Side-chain swaps in a minibinder for a putative gamma-glutamylcyclotransferase

The target was a putative gamma-glutamylcyclotransferase from Mortierellaceae, possibly just one domain of the protein.

Target sequence: MTDPYPCFFYGSLMSTRVLNSVTRPGPEANLHTVPATIQGYVRYPYHNEPYPGMIATKDNPTSIVEGLLVFGHSLMDRFRLDQFEGSEYTRELLPVKVLAPVPGEYNVMNGKKPLAAGDVVQSYVYVFTGPHVHLDQTRLWDYEAFKRDHLDLWMNTSSDFV

Starting minibinder: MSELEKKMVEEMNKHLFKLVPEFAAQHGRPATDDEIDEMGKAVFEYLLRKHGLEGLSPEEQSELLEFLMKSFYKKYKEANQ

The two are predicted to dock like this:
């Protein structure tokens, strides 16, 4: 039951530990992950939480958010991701640029044509659609700082994981 | 039927009535009963966590899942007559 569209992760789900805790892949899972970017968006910290929200920006149409694009999730993986993201995030289908080659077997919707670095593919993205006052728009969200300073505590204390 | 059970019936139906047609659109064919049952199992795991029911015995969980799926299949067959 492989979903034909890949999913772009720009926040806490860039951690394999977090992603696997949500989707709980079995031994038959056949996933492929590449670095990727989305243009025209900005990633802000969620106030008083370690994870971010990403929103569109008209003021900076060349703004880039770096993340990971994952191919091969099932319909049930998508269901689990939808529930994890909750009501303040909306799954949208948006153009995402891959930064590394993707084997054709993963590009199901495009006749299994391989993707080259720089190619753009329609991808699921969880855009923040909650109240923008929940985002700290005074600074950008930093994934490396999240991994270093917050990931372990968050996974050990949040009801999403405990 | 308790109010919690009525709510869980509504939630199971809501999710499966979205997932089953999505499966068919993605695969160009209807889901089999086994495939629908796997979808129902995943939704049920979510509902157990949402409602704090992970402490039910395996037998109690199986009975509740069977109840929710019977309710879904009844509505599903009526909708596809």

Every structure and binding outcome here was predicted by computer, and none came from an assay.

The first step combined L19->R and E22->D in the binder's first helix. The starting design could not be placed reliably on the target, so neither old residue had known partners. Predicted affinity after these swaps stood below that of the starting design, and the placement stayed uncertain. One swap put a charge where a hydrophobic side chain had been and the other shortened an acid, but their effects could not be separated.

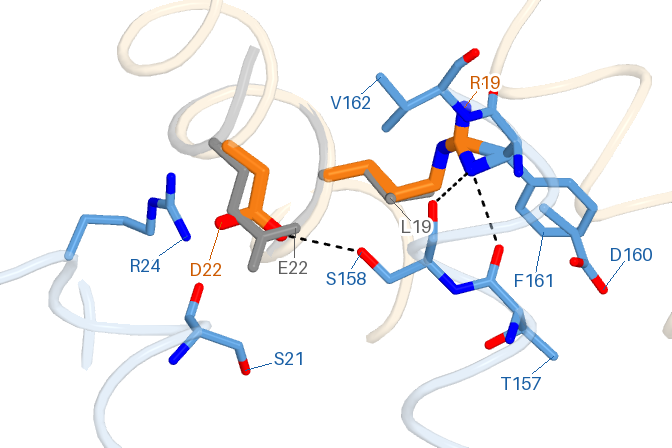
L19->R and E22->D, with the old binder laid onto the new pose, old side chains in gray, new ones in orange, and target residues including R24, D160 and F161 in blue. Dashes in these pictures mark polar contacts in a single prediction; some don't hold up in repeat predictions, and the text doesn't count them.

The next step tried L19->A alone, again with no contacts to go on for the leucine. The variant was expected to bind more weakly than the starting design, and it too lacked a dependable pose. Alanine suits a helix well, so the loss of hydrophobic bulk seemed a likelier cause than a disturbed backbone.

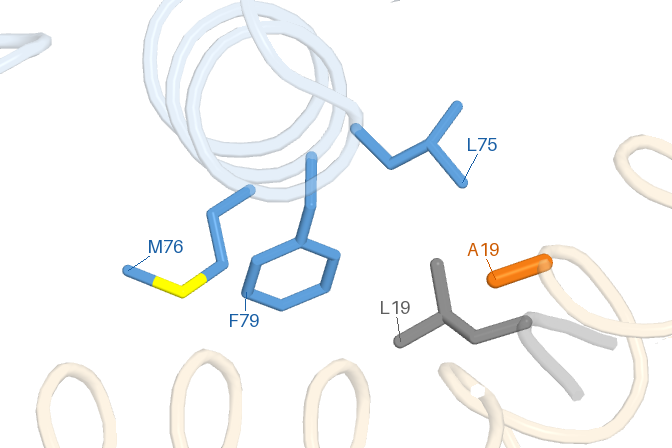
L19->A, shown with target L75, M76 and F79.

Then L19->E was paired with A42->S in the second helix, where the alanine's partners were equally unknown. The pair was predicted to be unfavorable for binding, and no clear binding mode emerged. Both swaps made nonpolar positions more polar, which would be costly if those positions had to be buried.

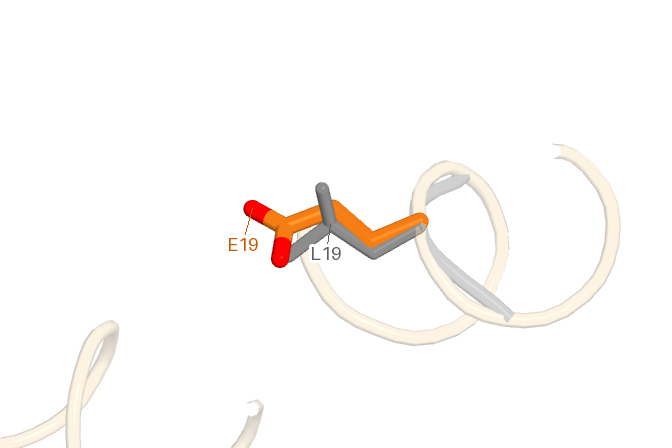
L19->E, with the old binder laid onto the new pose and no target residue near enough to draw.

Another step combined L19->W with V43->S, enlarging a hydrophobic side chain in the first helix and making one in the second small and polar. Neither original had assignable contacts. The model suggested that these swaps hindered recognition of the target, and the docking remained doubtful. The indole may have been too bulky or the serine too polar, and the pairing left that open.

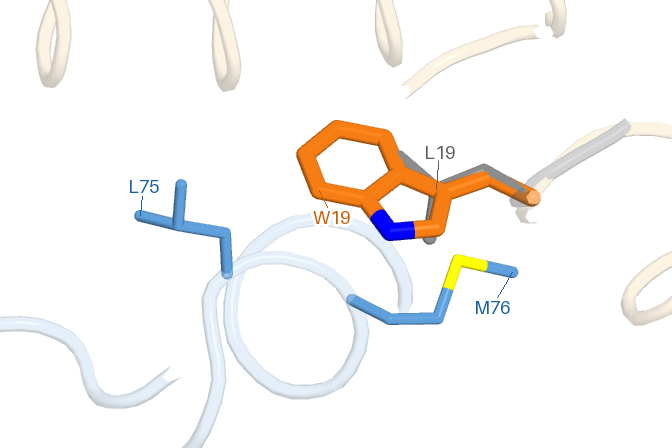
L19->W, with the old binder laid onto the new pose, beside target L75 and M76.

E22->Q and F23->Y changed neighbors in the first helix, both without established partners. When they were introduced, the modelled complex was weaker than that of the starting design. Both kept roughly the original shape, one removing a charge and the other adding a hydroxyl, but with no trustworthy pose there were no contacts to explain the drop.

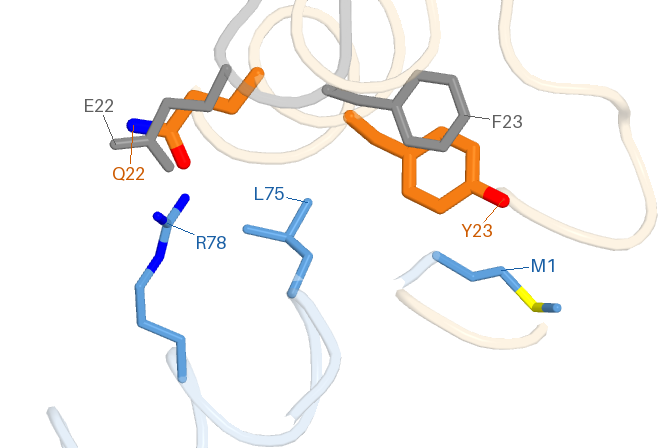
F23->Y and E22->Q, shown with target M1, L75 and R78.

V43->M replaced a short, branched side chain of unknown contacts with a longer, flexible one. Carrying this swap, the predicted complex appeared less stable than the starting one, and its geometry was still unresolved. Since methionine is also hydrophobic, size or shape probably mattered at this position as well.

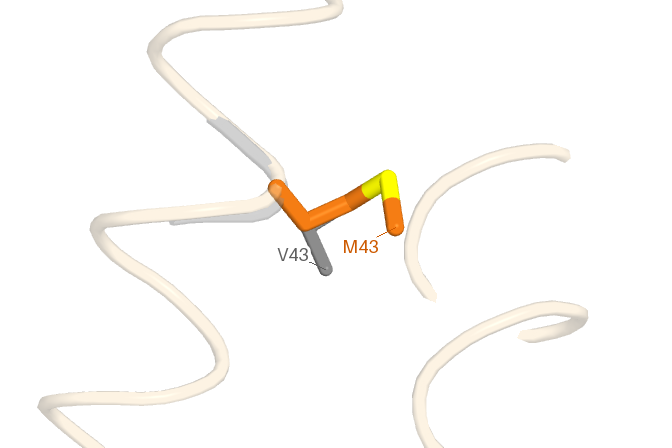
V43->M, with the old binder laid onto the new pose and no target residue within drawing range.

H27->D put an acid near the end of the first helix, in place of a histidine with no defined partner. Computed affinity after the swap stood about level with that of the starting design, and the binder still had no settled position. The histidine seemed dispensable in that setting, but the aspartate offered no clear gain and was not kept.

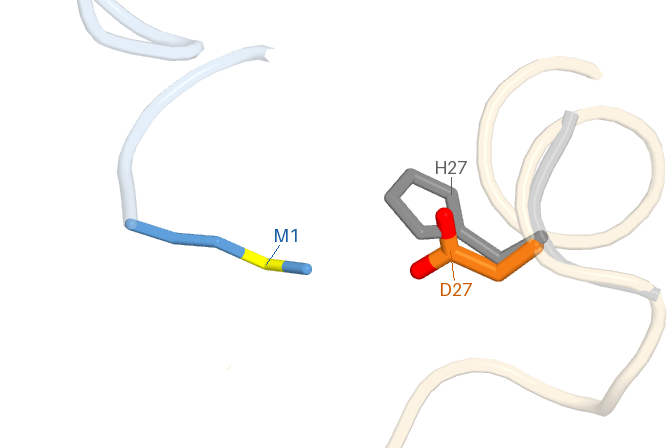
H27->D, with the old binder laid onto the new pose, beside target M1.

In the second helix, V43->E and E45->L effectively moved an acid to a hydrophobic position and a hydrophobic group to an acidic one. Neither old residue could be tied to any part of the target. This variant was forecast to show weaker binding than the starting design, again without a reliable pose. Reversing the polar and nonpolar pattern may have spoiled a packing face of the helix.

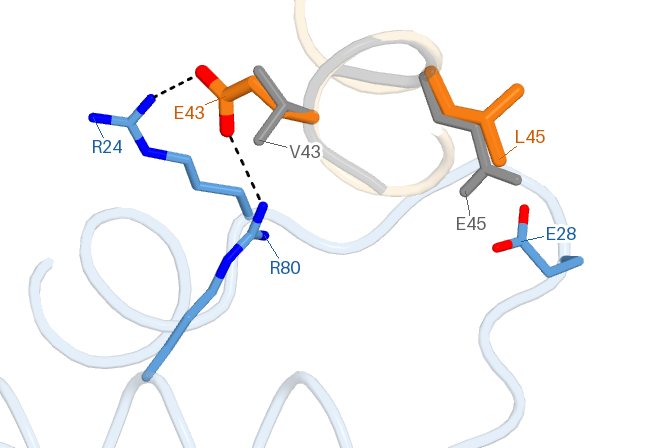
V43->E and E45->L, with the old binder laid onto the new pose, shown with target R24, E28 and R80.

The following step returned to the first helix with L19->F and E22->A, where the original contacts were still undetermined. The combination was computed to be unfavorable for binding and left the placement in doubt. Position 19 stayed hydrophobic, so the ring's shape, the missing acid at 22, or both could have been responsible.

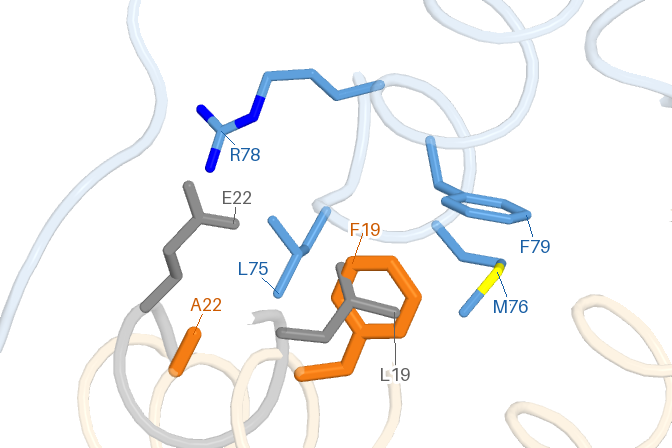
L19->F and E22->A, shown with target L75, M76, R78 and F79.

H15->I and E45->Q changed a residue in each helix, neither with identifiable partners. According to the model, they hindered recognition of the target relative to the starting design. The pose was too uncertain to say whether trading a ring for a branched chain or neutralizing the acid did the damage.

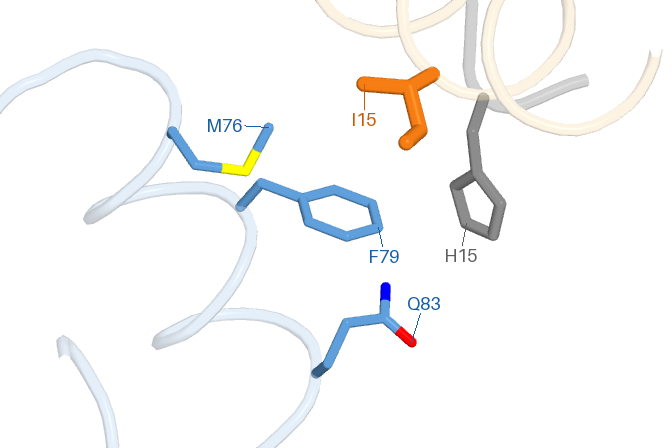
H15->I, shown with target M76, F79 and Q83.

F23->D in the first helix came with V43->L in the second, again with no contacts known for the old side chains. With both introduced, the predicted complex was weaker, and no convincing arrangement appeared. Replacing an aromatic ring with a small acid was the more drastic chemistry, although the leucine could not be cleared of blame.

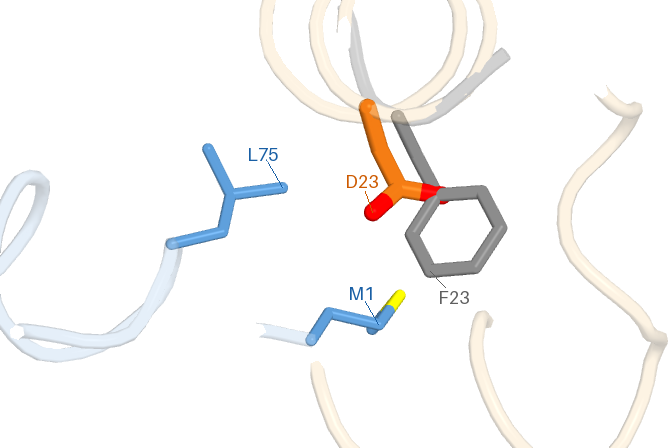
F23->D, shown with target M1 and L75.

E22->R, on its own, reversed the charge of a glutamate whose partners were unknown. The modelled complex carrying it appeared less stable than the starting one and remained poorly defined. Every variant so far that replaced E22 had fared worse, which hinted that glutamate suited this position. The starting design was still the best design so far.

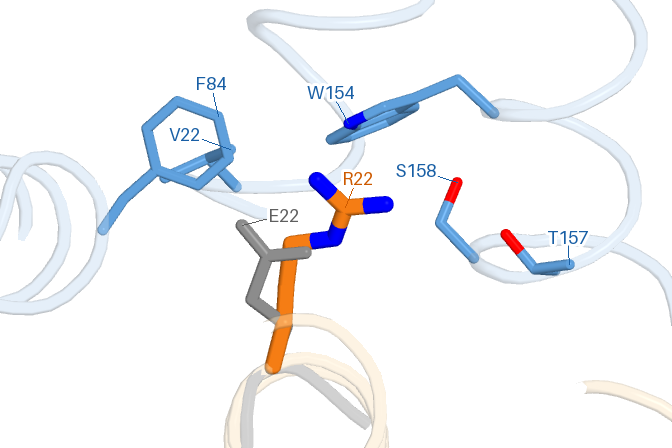
E22->R, with the old binder laid onto the new pose, shown with target residues including V22, F84 and W154.

Y46->V put a small, branched side chain in the second helix, in place of a tyrosine with no assignable contacts. Predicted affinity after this swap stood far above that of the starting design. The binder now had a credible pose, with V46 resting against target F79 and Q83. A plausible reading was that tyrosine had been too large to let the binder sit against this target helix, whereas valine offered a compact nonpolar surface for the F79 ring. This became the best design so far, and V46 was carried forward.

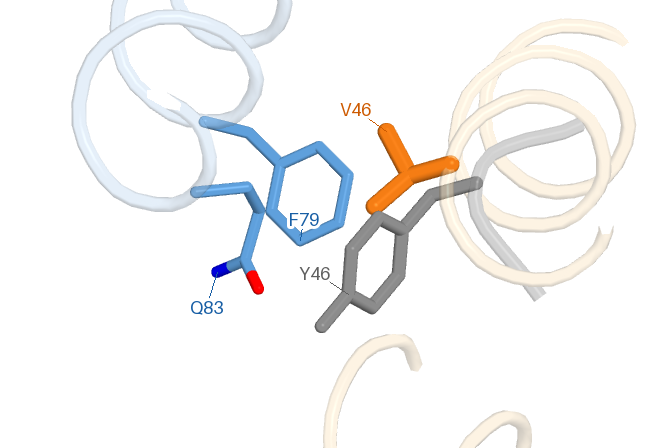
Y46->V, shown with target F79 and Q83.

On that background, S2->T and T32->N changed binder loop residues that made no consistent contact with the target. The variant was expected to bind more weakly than the best design so far. The new residues did not engage the target either, but things shifted elsewhere: binder Q26 settled against target P4 and binder A42 against target M76, while binder E45 lost its salt bridge to target R24. That loss may have outweighed the extra packing, though the contacts did not show how the loop swaps caused it. Both were dropped.

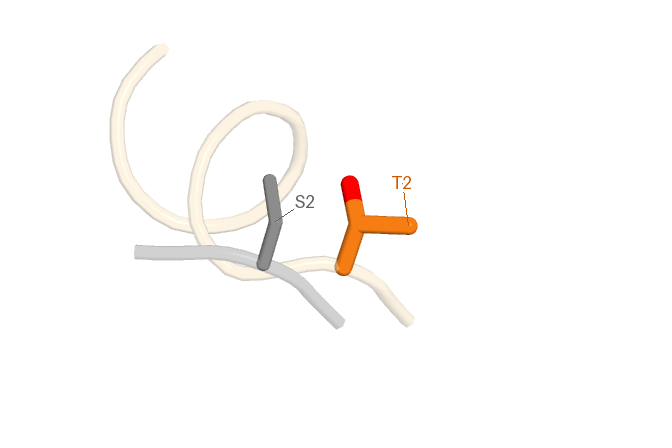
S2->T, with no target residue close enough to be drawn.

Next came E22->K with E45->G. In the best design so far, binder E22 lay against target L75 and formed a salt bridge with target R78, while binder E45 paired with target R24. The swaps were predicted to be strongly unfavorable for binding, and the variant could no longer be placed reliably. Lysine would have brought a positive charge up to R78, and glycine would have removed the partner for R24 while loosening the second helix. Neither could be singled out, but the result agreed with the earlier losses in variants that replaced either glutamate.

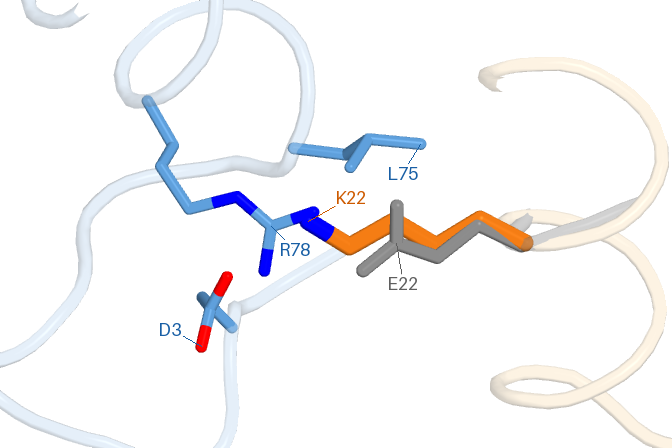
E22->K, with the variant laid onto the earlier design's pose, shown with target D3, L75 and R78.

H15->F and H27->K then replaced histidines in the first helix. Binder H15 had leaned on target F79, and binder H27 had touched target M1 and hydrogen-bonded to its backbone. The model suggested that the pair enhanced recognition of the target over the best design so far. F15 kept the contact with F79 and also reached target Q83, whereas K27 had no lasting contact, and binder E22 now lay near the like charge of target D3. The larger, less polar ring probably covered F79 better, though neither swap was tried alone. Hydrophobicity at 15 was no guarantee, since the earlier isoleucine variant had lost ground, albeit with E45->Q and Y46 present. Both swaps were carried forward.

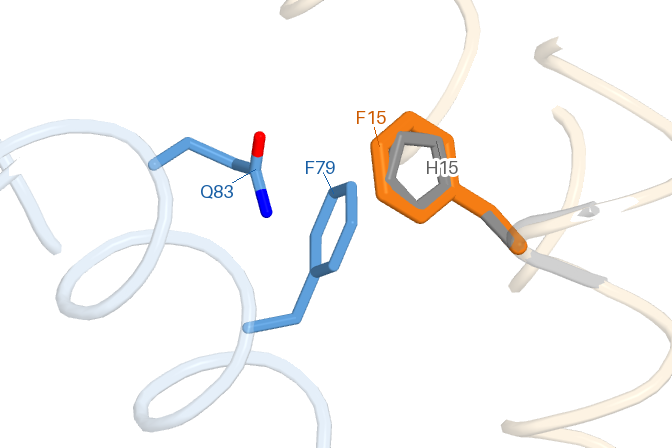
H15->F, shown with target F79 and Q83.

A42->V in the second helix was combined with L53->A in a loop. Binder A42 had only grazed target M76, F79 and R80, and binder L53 had no regular contact with the target. When these swaps were introduced, the predicted complex was far tighter than with the best design so far. V42 packed properly against those same target residues, A53 stayed out of the interface, and binder E45 gained a salt bridge to target R80. Valine's extra methyl groups likely filled space that alanine had left open, which would also fit the earlier loss in the variant with a small, polar serine here. A contribution from A53 could not be excluded, and both swaps were kept.

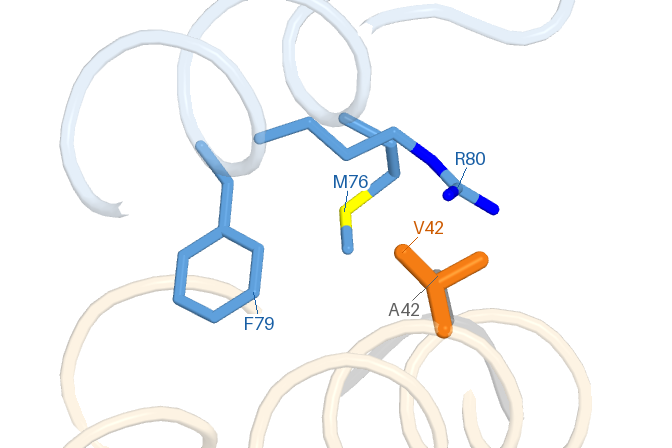
A42->V, shown with target M76, F79 and R80.

That design, carrying H15->F, H27->K, A42->V, Y46->V and L53->A, was the best overall. It was predicted to bind far better than the starting design, with a well-defined interface.

Final minibinder: MSELEKKMVEEMNKFLFKLVPEFAAQKGRPATDDEIDEMGKVVFEVLLRKHGAEGLSPEEQSELLEFLMKSFYKKYKEANQ

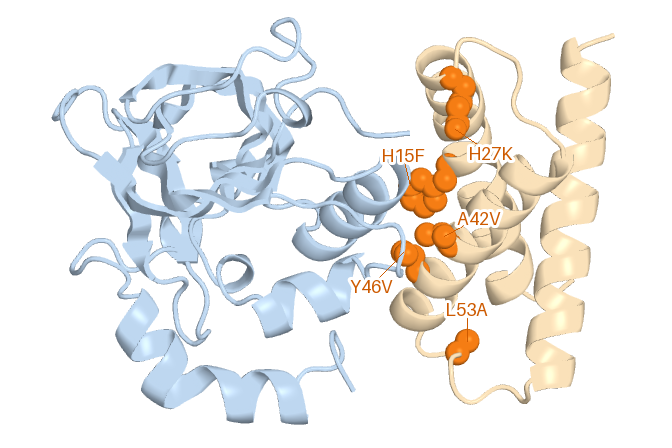
The whole final complex, with the target in pale blue, the binder in pale orange, and side chains that differ from the start as orange spheres.

Taken together, the predictions favored a fitted hydrophobic face against the target helix bearing L75, M76 and F79. Target F79 was the center, surrounded by binder F15, L19, V42, V43 and V46, with F15 and V46 also reaching target Q83. Binder L19 and F23 covered target L75, while binder L19, M39 and V42 covered target M76. The preferred side chains were an aromatic ring at 15 and 23, leucine at 19, and compact valines at 42, 43 and 46. M39 was never varied.

Around that patch, the predictions favored acids facing the target's arginines, with binder E22 meeting R78 and binder E45 meeting R24 and R80. Binder R49, also never varied, lay against target D160 and hydrogen-bonded to the backbone of target S159, D160 and V162, despite sitting near the positive R24.

The things to avoid, by these predictions, were a bulky tyrosine at 46, polar or charged groups in the hydrophobic face, shrinking L19, lengthening V43, and removing or reversing the charges at 22 and 45. Much of that evidence came from paired swaps or uncertain poses, so the best-supported single lesson was to give target F79 and Q83 a small hydrophobic partner at position 46.